# Tuning a minibinder against a LexA family protein

The binder covers a surface made largely of β-strands and their flanking loops on a LexA family protein from Gammaproteobacteria. This surface offers backbone edges for hydrogen bonding alongside nonpolar side chains. Every structure and outcome described here is computed, with nothing measured.

Target sequence: MHRPQIYLAQVSDHSLTGLCILDGDLVLIDKALQPRREDVVIACLNGDPLIKIFDIEQQQVVLRSANPAYPPRYVLEGEELHIWGVYIDLCRQGRNCG

Starting binder, 90 residues: PSYTLRVVRISEDFYVVIVFDENGKVVQAVLAERDELDDVLRVLREMISKGKPLTPEEIKKALSRFKYAGRSTRRDYVSKGGVRFLQELN

In silico complex, binder last:
Amino acid sequence: MHRPQIYLAQVSDHSLTGLCILDGDLVLIDKALQPRREDVVIACLNGDPLIKIFDIEQQQVVLRSANPAYPPRYVLEGEELHIWGVYIDLCRQGRNCG
Amino acid sequence: PSYTLRVVRISEDFYVVIVFDENGKVVQAVLAERDELDDVLRVLREMISKGKPLTPEEIKKALSRFKYAGRSTRRDYVSKGGVRFLQELN
């Protein structure tokens, strides 16, 4: 029997609106998955949790949005980055299952 | 005050149970194994039926005998990164 490693997280900005992930939405994050390019992730960057699209350019991690108002964040040498998990499901606040 | 429960199946053997207040805000979320799900729900429904305000601490105490449901933790953030809170389920 395999114990799941899950966060429930609430989104609080507009950086992923192009993916229809909106402010106030609840998301399920699988801590055990390895991130792949184009996955939505929760990343802890220098102690600050971010919800972003994971990408890699020329061996550099880039944290992207799905909203033009949020520019890409290139992770610089020396910065502390931990990928806390990969988005697997969306659960809108106040809705019952169904 | 009134509360609602949402049950989300995440695998063959595990469920997430989410407690919402009457404004749709998450009060607590817990992990429940299939064998414990009915008992976890019964405890939560009994607490809700009493009509008193519920806190995460009261829910954690009431569920402390369960293998998983009493172990969840929550971290709230005031951050620029778009995450208001994280609830670790385990």

Each trial alters the binder and is compared with the baseline, the best design so far.

## Valine 83 to isoleucine

What does an extra carbon do in the binder's fourth strand? The design ranks better and becomes the baseline. Valine lies against the target's Pro49, Leu50 and Ile51. Isoleucine gives up Leu50 but also reaches Ala9, Val11 and Ile42, probably filling this nonpolar patch more fully.

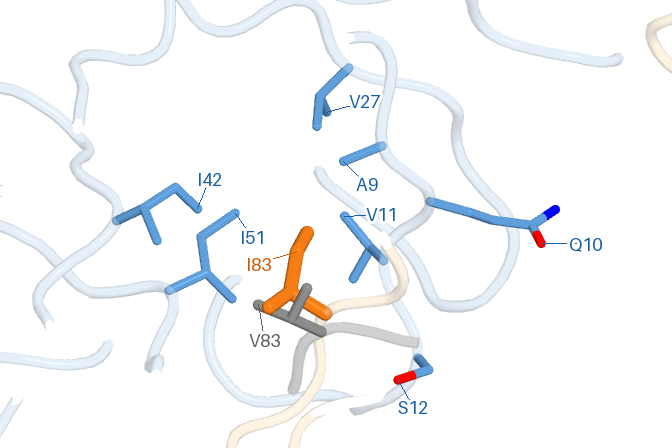
Valine 83 to isoleucine near Ala9, Val11, Ile42 and Ile51, with the old side chain gray, the new one orange and target residues blue. These views use one predicted model apiece and draw its polar contacts as dashes; the description keeps to bonds found in a majority of the models.

## Glutamate 88 to proline

How does proline fare at the end of that strand? It ranks far lower, so glutamate stays. Both rest on the target's Tyr7, but only glutamate hydrogen-bonds to it. Proline's rigid ring may also distort a stretch that pairs with the target's backbone.

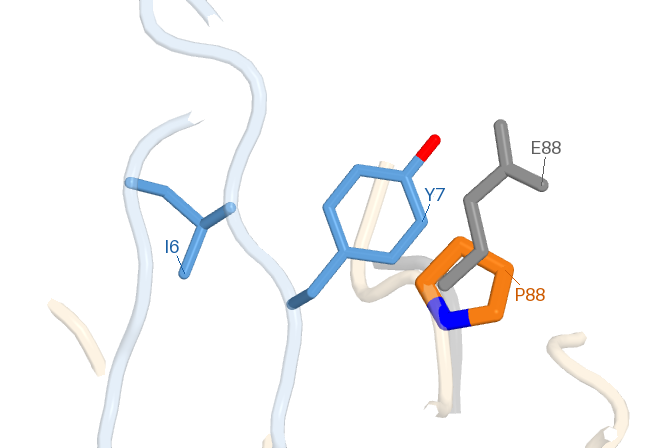
Glutamate 88 to proline beside the target's Ile6 and Tyr7.

## Arginine 6 to leucine, glutamine 87 to asparagine

What follows from shortening side chains in the first and fourth strands? The pair is predicted to be neutral and is not kept. Leu6 still touches the target's Cys91, though arginine's hydrogen bond to the Leu90 backbone disappears. Asn87 preserves the backbone pairing with target Leu8.

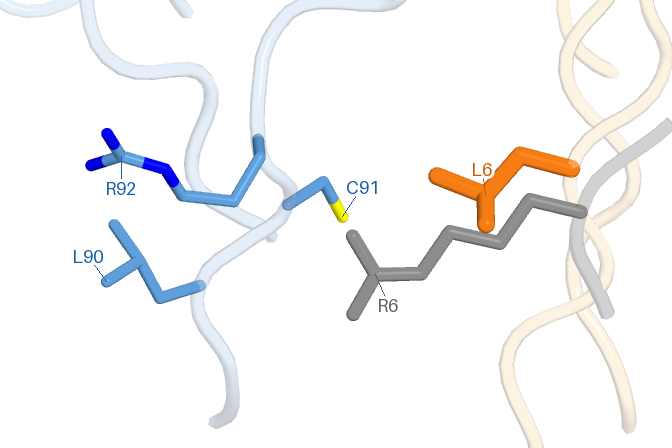
Arginine 6 to leucine near the target's Leu90, Cys91 and Arg92.

## Phenylalanine 14 to tyrosine, glutamine 87 to methionine

What if the second strand gains a hydroxyl while the fourth loses an amide? The calculation favors the pair, and both enter the baseline. Tyr14 sits against the target's Pro4 as phenylalanine does, and Met87 pairs with Leu8 as glutamine does. These contacts neither explain the gain nor single out a change.

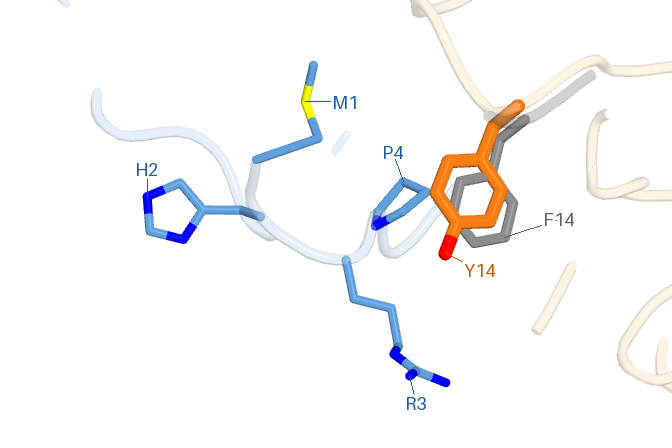
Phenylalanine 14 to tyrosine beside target residues Met1 to Pro4.

## Threonine 73 to valine

Does swapping a hydroxyl for a methyl matter in this binder loop? The change is predicted to be harmless but is not adopted. Neither residue makes lasting contact with the target.

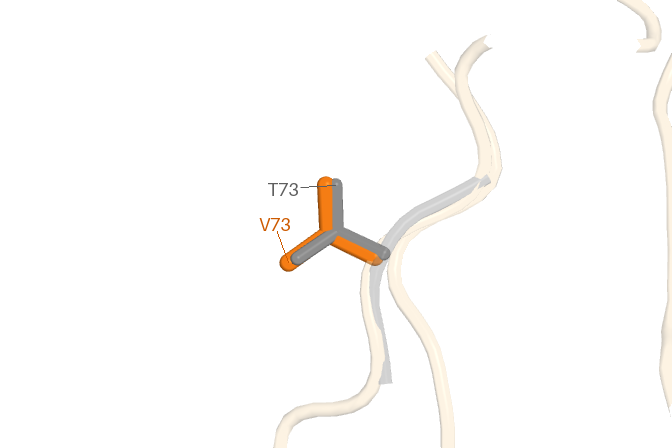
Threonine 73 to valine, with no target residue near enough to draw.

## Serine 11 to tryptophan, serine 79 to valine, glycine 82 to glutamine, leucine 89 to isoleucine

How do these changes, mostly toward bulk, work together? The design ranks far worse and is dropped. Trp11 gains the target's His2 and Leu33, Gln82 reaches Asp13 and Leu50, and Ile89 keeps Ile6. However, Val79 cannot make serine's hydrogen bond to the Pro49 backbone, and binder Ile83 loses its bond to Ser12. The loop before the fourth strand may be displaced, though no single change can be blamed.

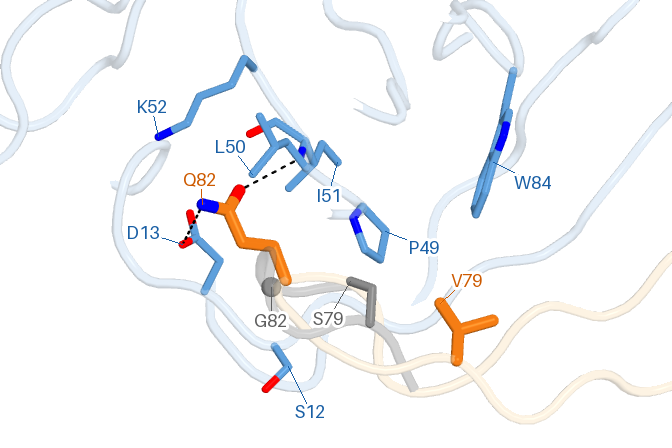
Glycine 82 to glutamine and serine 79 to valine near the target's Ser12, Asp13, Pro49 and Leu50.

## Isoleucine 10 to threonine, glycine 24 to aspartate, leucine 86 to phenylalanine, asparagine 90 to aspartate

What comes of adding polarity and an aromatic ring? The set is strongly disfavored by the calculation and is discarded. Thr10 gives up most of isoleucine's packing against the target's Pro4, Ile6 and Ile88. Phe86 reaches Ile42 and Trp84 but loses the backbone pairing with Leu8. Asp24 bonds through its backbone to Gln93, and Asp90 trades hydrogen bonds to Pro4 and Ile6 for a salt bridge with Arg3. The losses plausibly outweigh the gains.

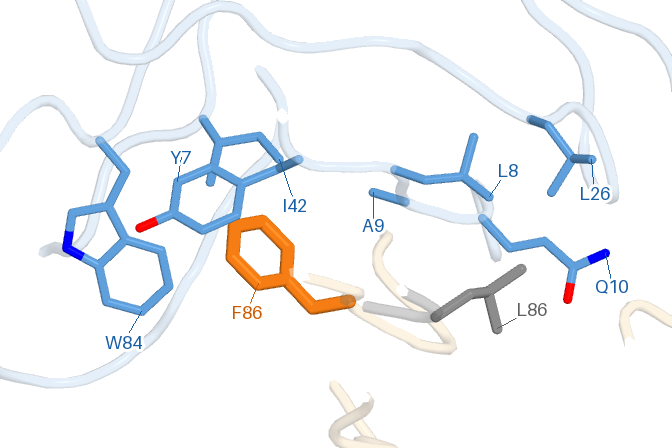
Leucine 86 to phenylalanine among the target's Tyr7, Leu8, Ala9, Ile42 and Trp84.

## Threonine 4 to serine

What is a methyl worth early in the first strand? Its removal is predicted to be neutral, and threonine remains. Threonine only grazes the target's Cys97, so serine has little to lose.

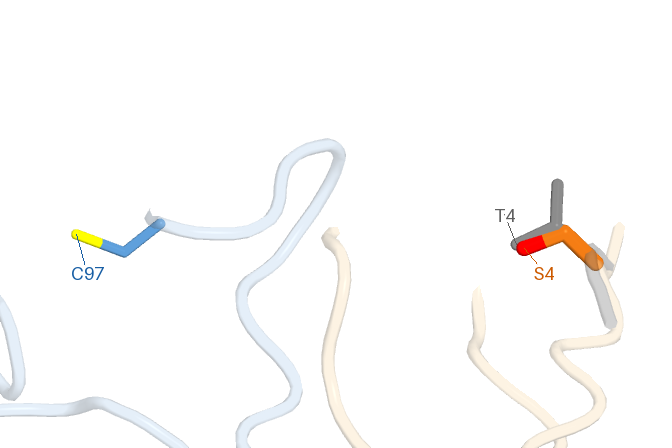
Threonine 4 to serine near the target's Cys97.

## Alanine 32 to valine, methionine 87 to glutamine

What happens when glutamine returns alongside a larger third-strand residue? The design ranks lower, leaving the baseline intact. Position 32 stays clear of the target, and position 87 still pairs with Leu8, although binder Asn90 loses its bond to target Ile6. Methionine may have contributed to the earlier gain, but Val32 could equally be responsible here.

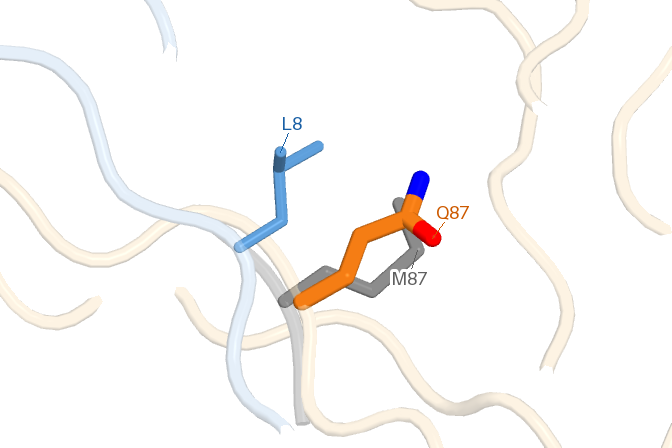
Methionine 87 to glutamine beside the target's Leu8.

## Phenylalanine 20 to leucine, tyrosine 77 to aspartate, glycine 82 to arginine, leucine 86 to isoleucine

How does the binder respond to fewer rings and more charges? The combination is predicted to be deleterious and is set aside. Arg82 forms a salt bridge with the target's Asp48, but Leu20 loses Leu26, Asp77 leaves Pro49, and Ile86 loses Gln10. Binder Ser79 also detaches from Pro49. The new charge pair apparently cannot repay these losses.

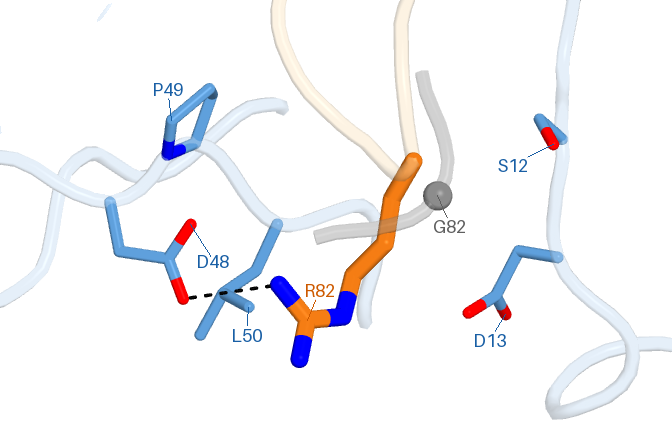
Glycine 82 to arginine near the target's Asp13, Asp48 and Leu50.

## Glycine 82 to valine, asparagine 90 to methionine

What do nonpolar residues do on either side of the fourth strand? They rank far worse, and neither is kept. Val82 settles against the target's Pro49, Leu50 and Ile51, while binder Ile83 loses Pro49 and Ser79 loses its hydrogen bond there, suggesting crowding. Met90 also forfeits asparagine's bonds to the backbone of target Pro4 and Ile6, so either change could be costly.

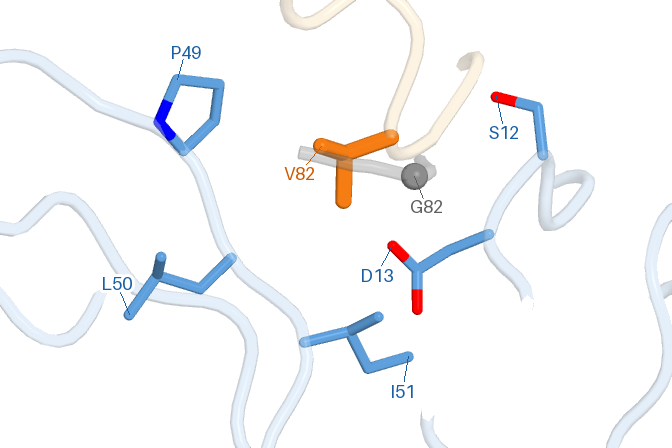
Glycine 82 to valine beside the target's Ser12, Pro49, Leu50 and Ile51.

## Valine 16 to methionine

What does a longer side chain do in the second strand? It is predicted to be harmful, so valine stays. Methionine keeps the target's Leu28 and adds Leu8, but binder Val8 loses Leu28 and Asp89, and binder Ile10 loses target Ile88. The extra length may push the neighboring strand away.

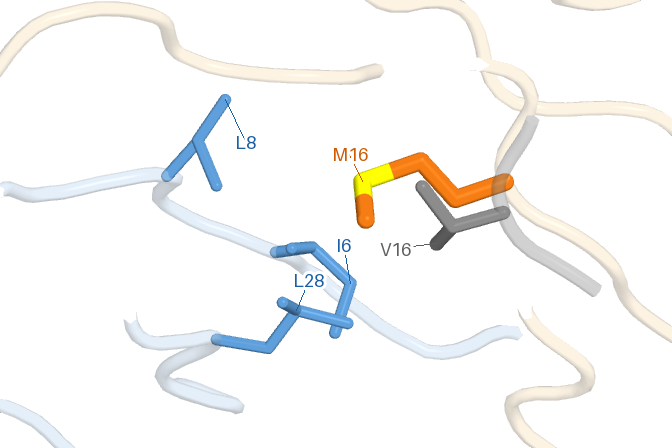
Valine 16 to methionine near the target's Ile6, Leu8 and Leu28.

## Isoleucine 18 to methionine, tyrosine 77 to leucine, glycine 81 to methionine, isoleucine 83 to valine

How does this redistribution of nonpolar bulk fare? It ranks lower and is not carried forward. Met18 adds the target's Leu8, but Leu77 leaves Pro49, Met81 loses glycine's backbone bond to Asp48, and Val83 gives up Ala9, Val11 and Ile51. Undoing the isoleucine change probably accounts for part of the decline.

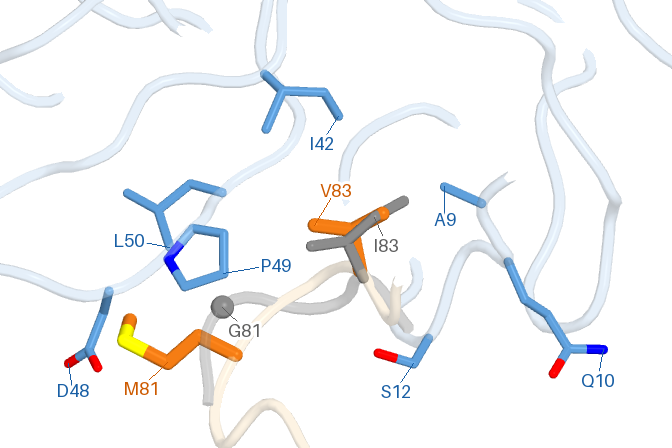
Isoleucine 83 to valine and glycine 81 to methionine near the target's Ala9, Ile42, Asp48 and Pro49.

## Serine 79 to asparagine, glutamate 88 to methionine

What follows from replacing these two polar residues? The calculation disfavors the pair, and the baseline holds. Asn79 loses both serine's hydrogen bond and its packing at the target's Pro49. Met88 lies against Tyr7 without glutamate's hydrogen bond. Either loss could matter.

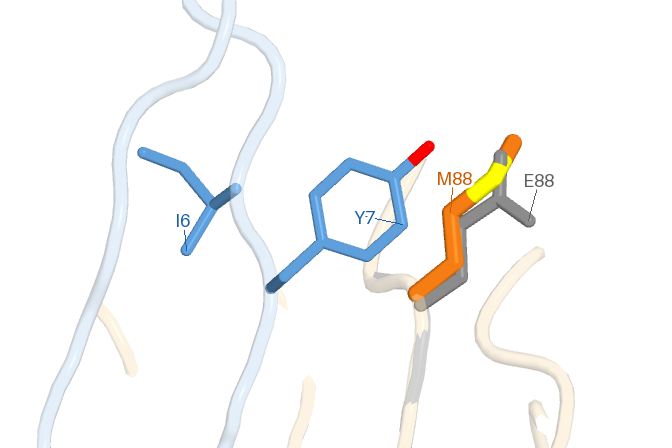
Glutamate 88 to methionine beside the target's Ile6 and Tyr7.

## Valine 8 to proline

How does proline fare in the first strand? It ranks about level, and valine is retained. Proline loses the target's Asp89 but keeps Leu28, suggesting that a compact nonpolar residue suffices here.

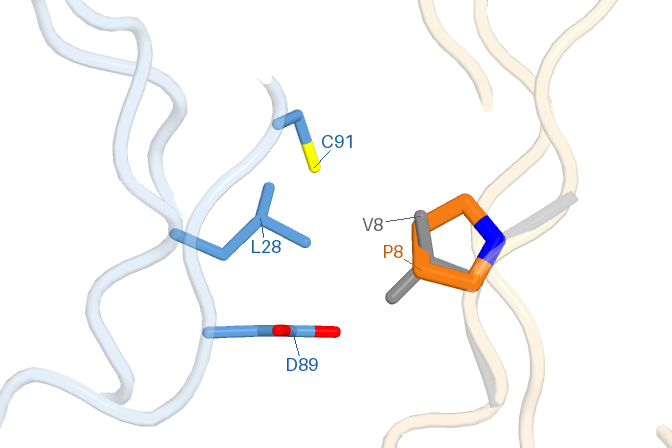
Valine 8 to proline near the target's Leu28, Asp89 and Cys91.

## Serine 79 to isoleucine

What does a branched hydrocarbon do in this loop? The design ranks worse, so serine stays. Isoleucine touches the target's Pro49 but cannot hydrogen-bond to its backbone, and binder Ile83 loses Ala9 and its bond to Ser12. Valine and asparagine also lack the Pro49 bond, so serine's small hydroxyl probably helps seat the loop.

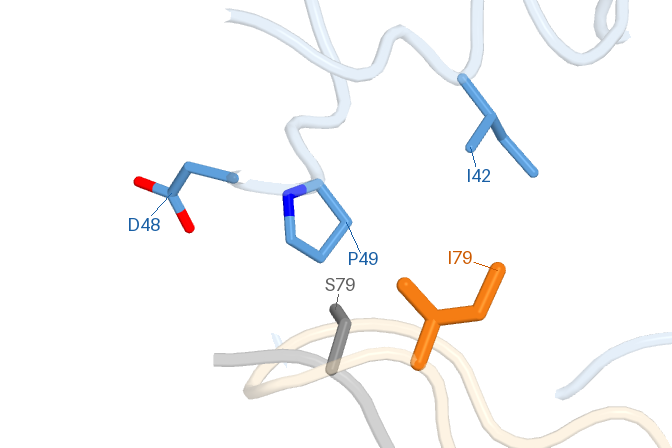
Serine 79 to isoleucine near the target's Ile42, Asp48 and Pro49.

## Arginine 6 to leucine, glutamate 12 to lysine, tyrosine 68 to histidine, valine 78 to serine

What happens when one strand change joins three in loops? The set is predicted to be beneficial and becomes the baseline. Leu6 packs against the target's Cys91, which arginine now only brushes. Lys12 loses a faint contact with Met1, His68 largely withdraws from Arg3, and position 78 stays off the target. Binder Gly81 gains backbone pairing with Ile51. Credit is uncertain, especially since Leu6 earlier appears in a neutral pair.

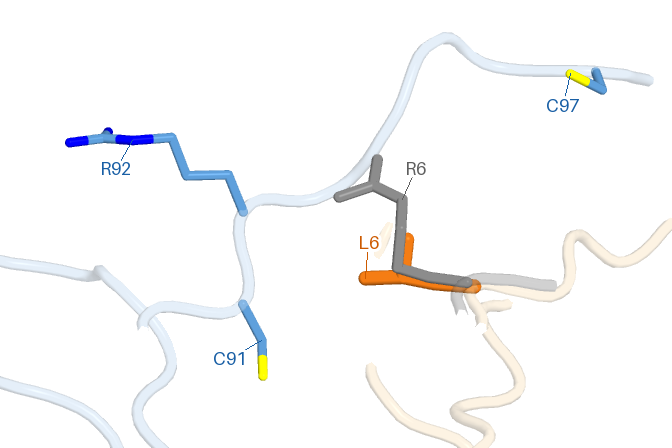
Arginine 6 to leucine near the target's Cys91, Arg92 and Cys97.

## Tyrosine 77 to phenylalanine

Does this loop residue's hydroxyl matter? Removing it is predicted to be neutral, and tyrosine stays. Phenylalanine rests more fully on the target's Pro49, with no evident benefit.

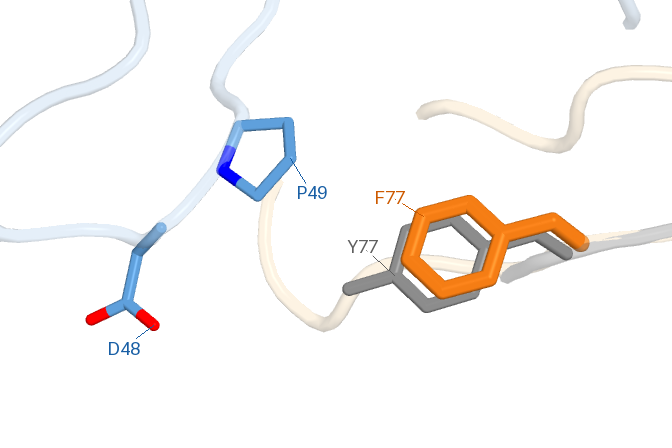
Tyrosine 77 to phenylalanine near the target's Asp48 and Pro49.

## The resulting design

The best design carries Leu6, Lys12, Tyr14, His68, Ser78, Ile83 and Met87. It ranks far better than the start, and its interface is predicted with confidence.

Final binder: PSYTLLVVRISKDYYVVIVFDENGKVVQAVLAERDELDDVLRVLREMISKGKPLTPEEIKKALSRFKHAGRSTRRDYSSKGGIRFLMELN

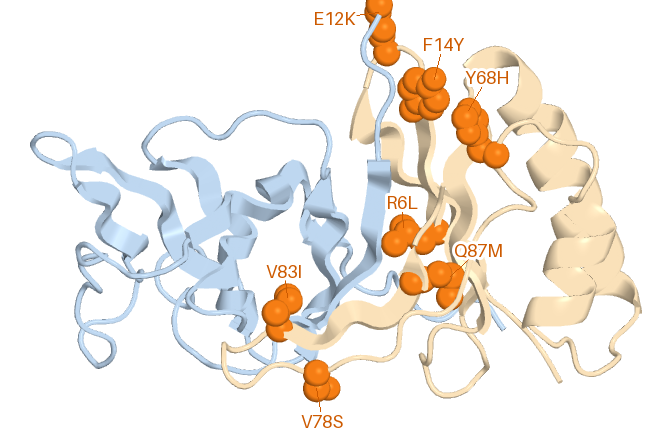
The final complex, with the target pale blue, the binder pale orange and side chains differing from the start as orange spheres.

## What this target wants

The predictions favor a binder strand whose backbone, at Arg84, Leu86, Met87 and Leu89, pairs with the target's Gln10, Leu8 and Ile6. Isoleucine suits position 83, against the target's Ala9, Ile42, Pro49 and Ile51, and glutamate suits position 88, beside Tyr7. The preceding loop fares best with a small hydrogen-bond donor at 79 and glycines at 81 and 82, although those glycines are only replaced alongside other changes.

On the binder's sheet, the favored designs have nonpolar or aromatic residues at 6, 8, 10, 14, 16, 18 and 20, covering the target's Pro4, Ile6, Leu26, Leu28, Ile88 and Cys91. The predictions argue against proline at 88, methionine at 16 and bulk in the loop at 79 to 82. They also caution against new contacts or salt bridges that come at the expense of existing packing and hydrogen bonds to the target's backbone.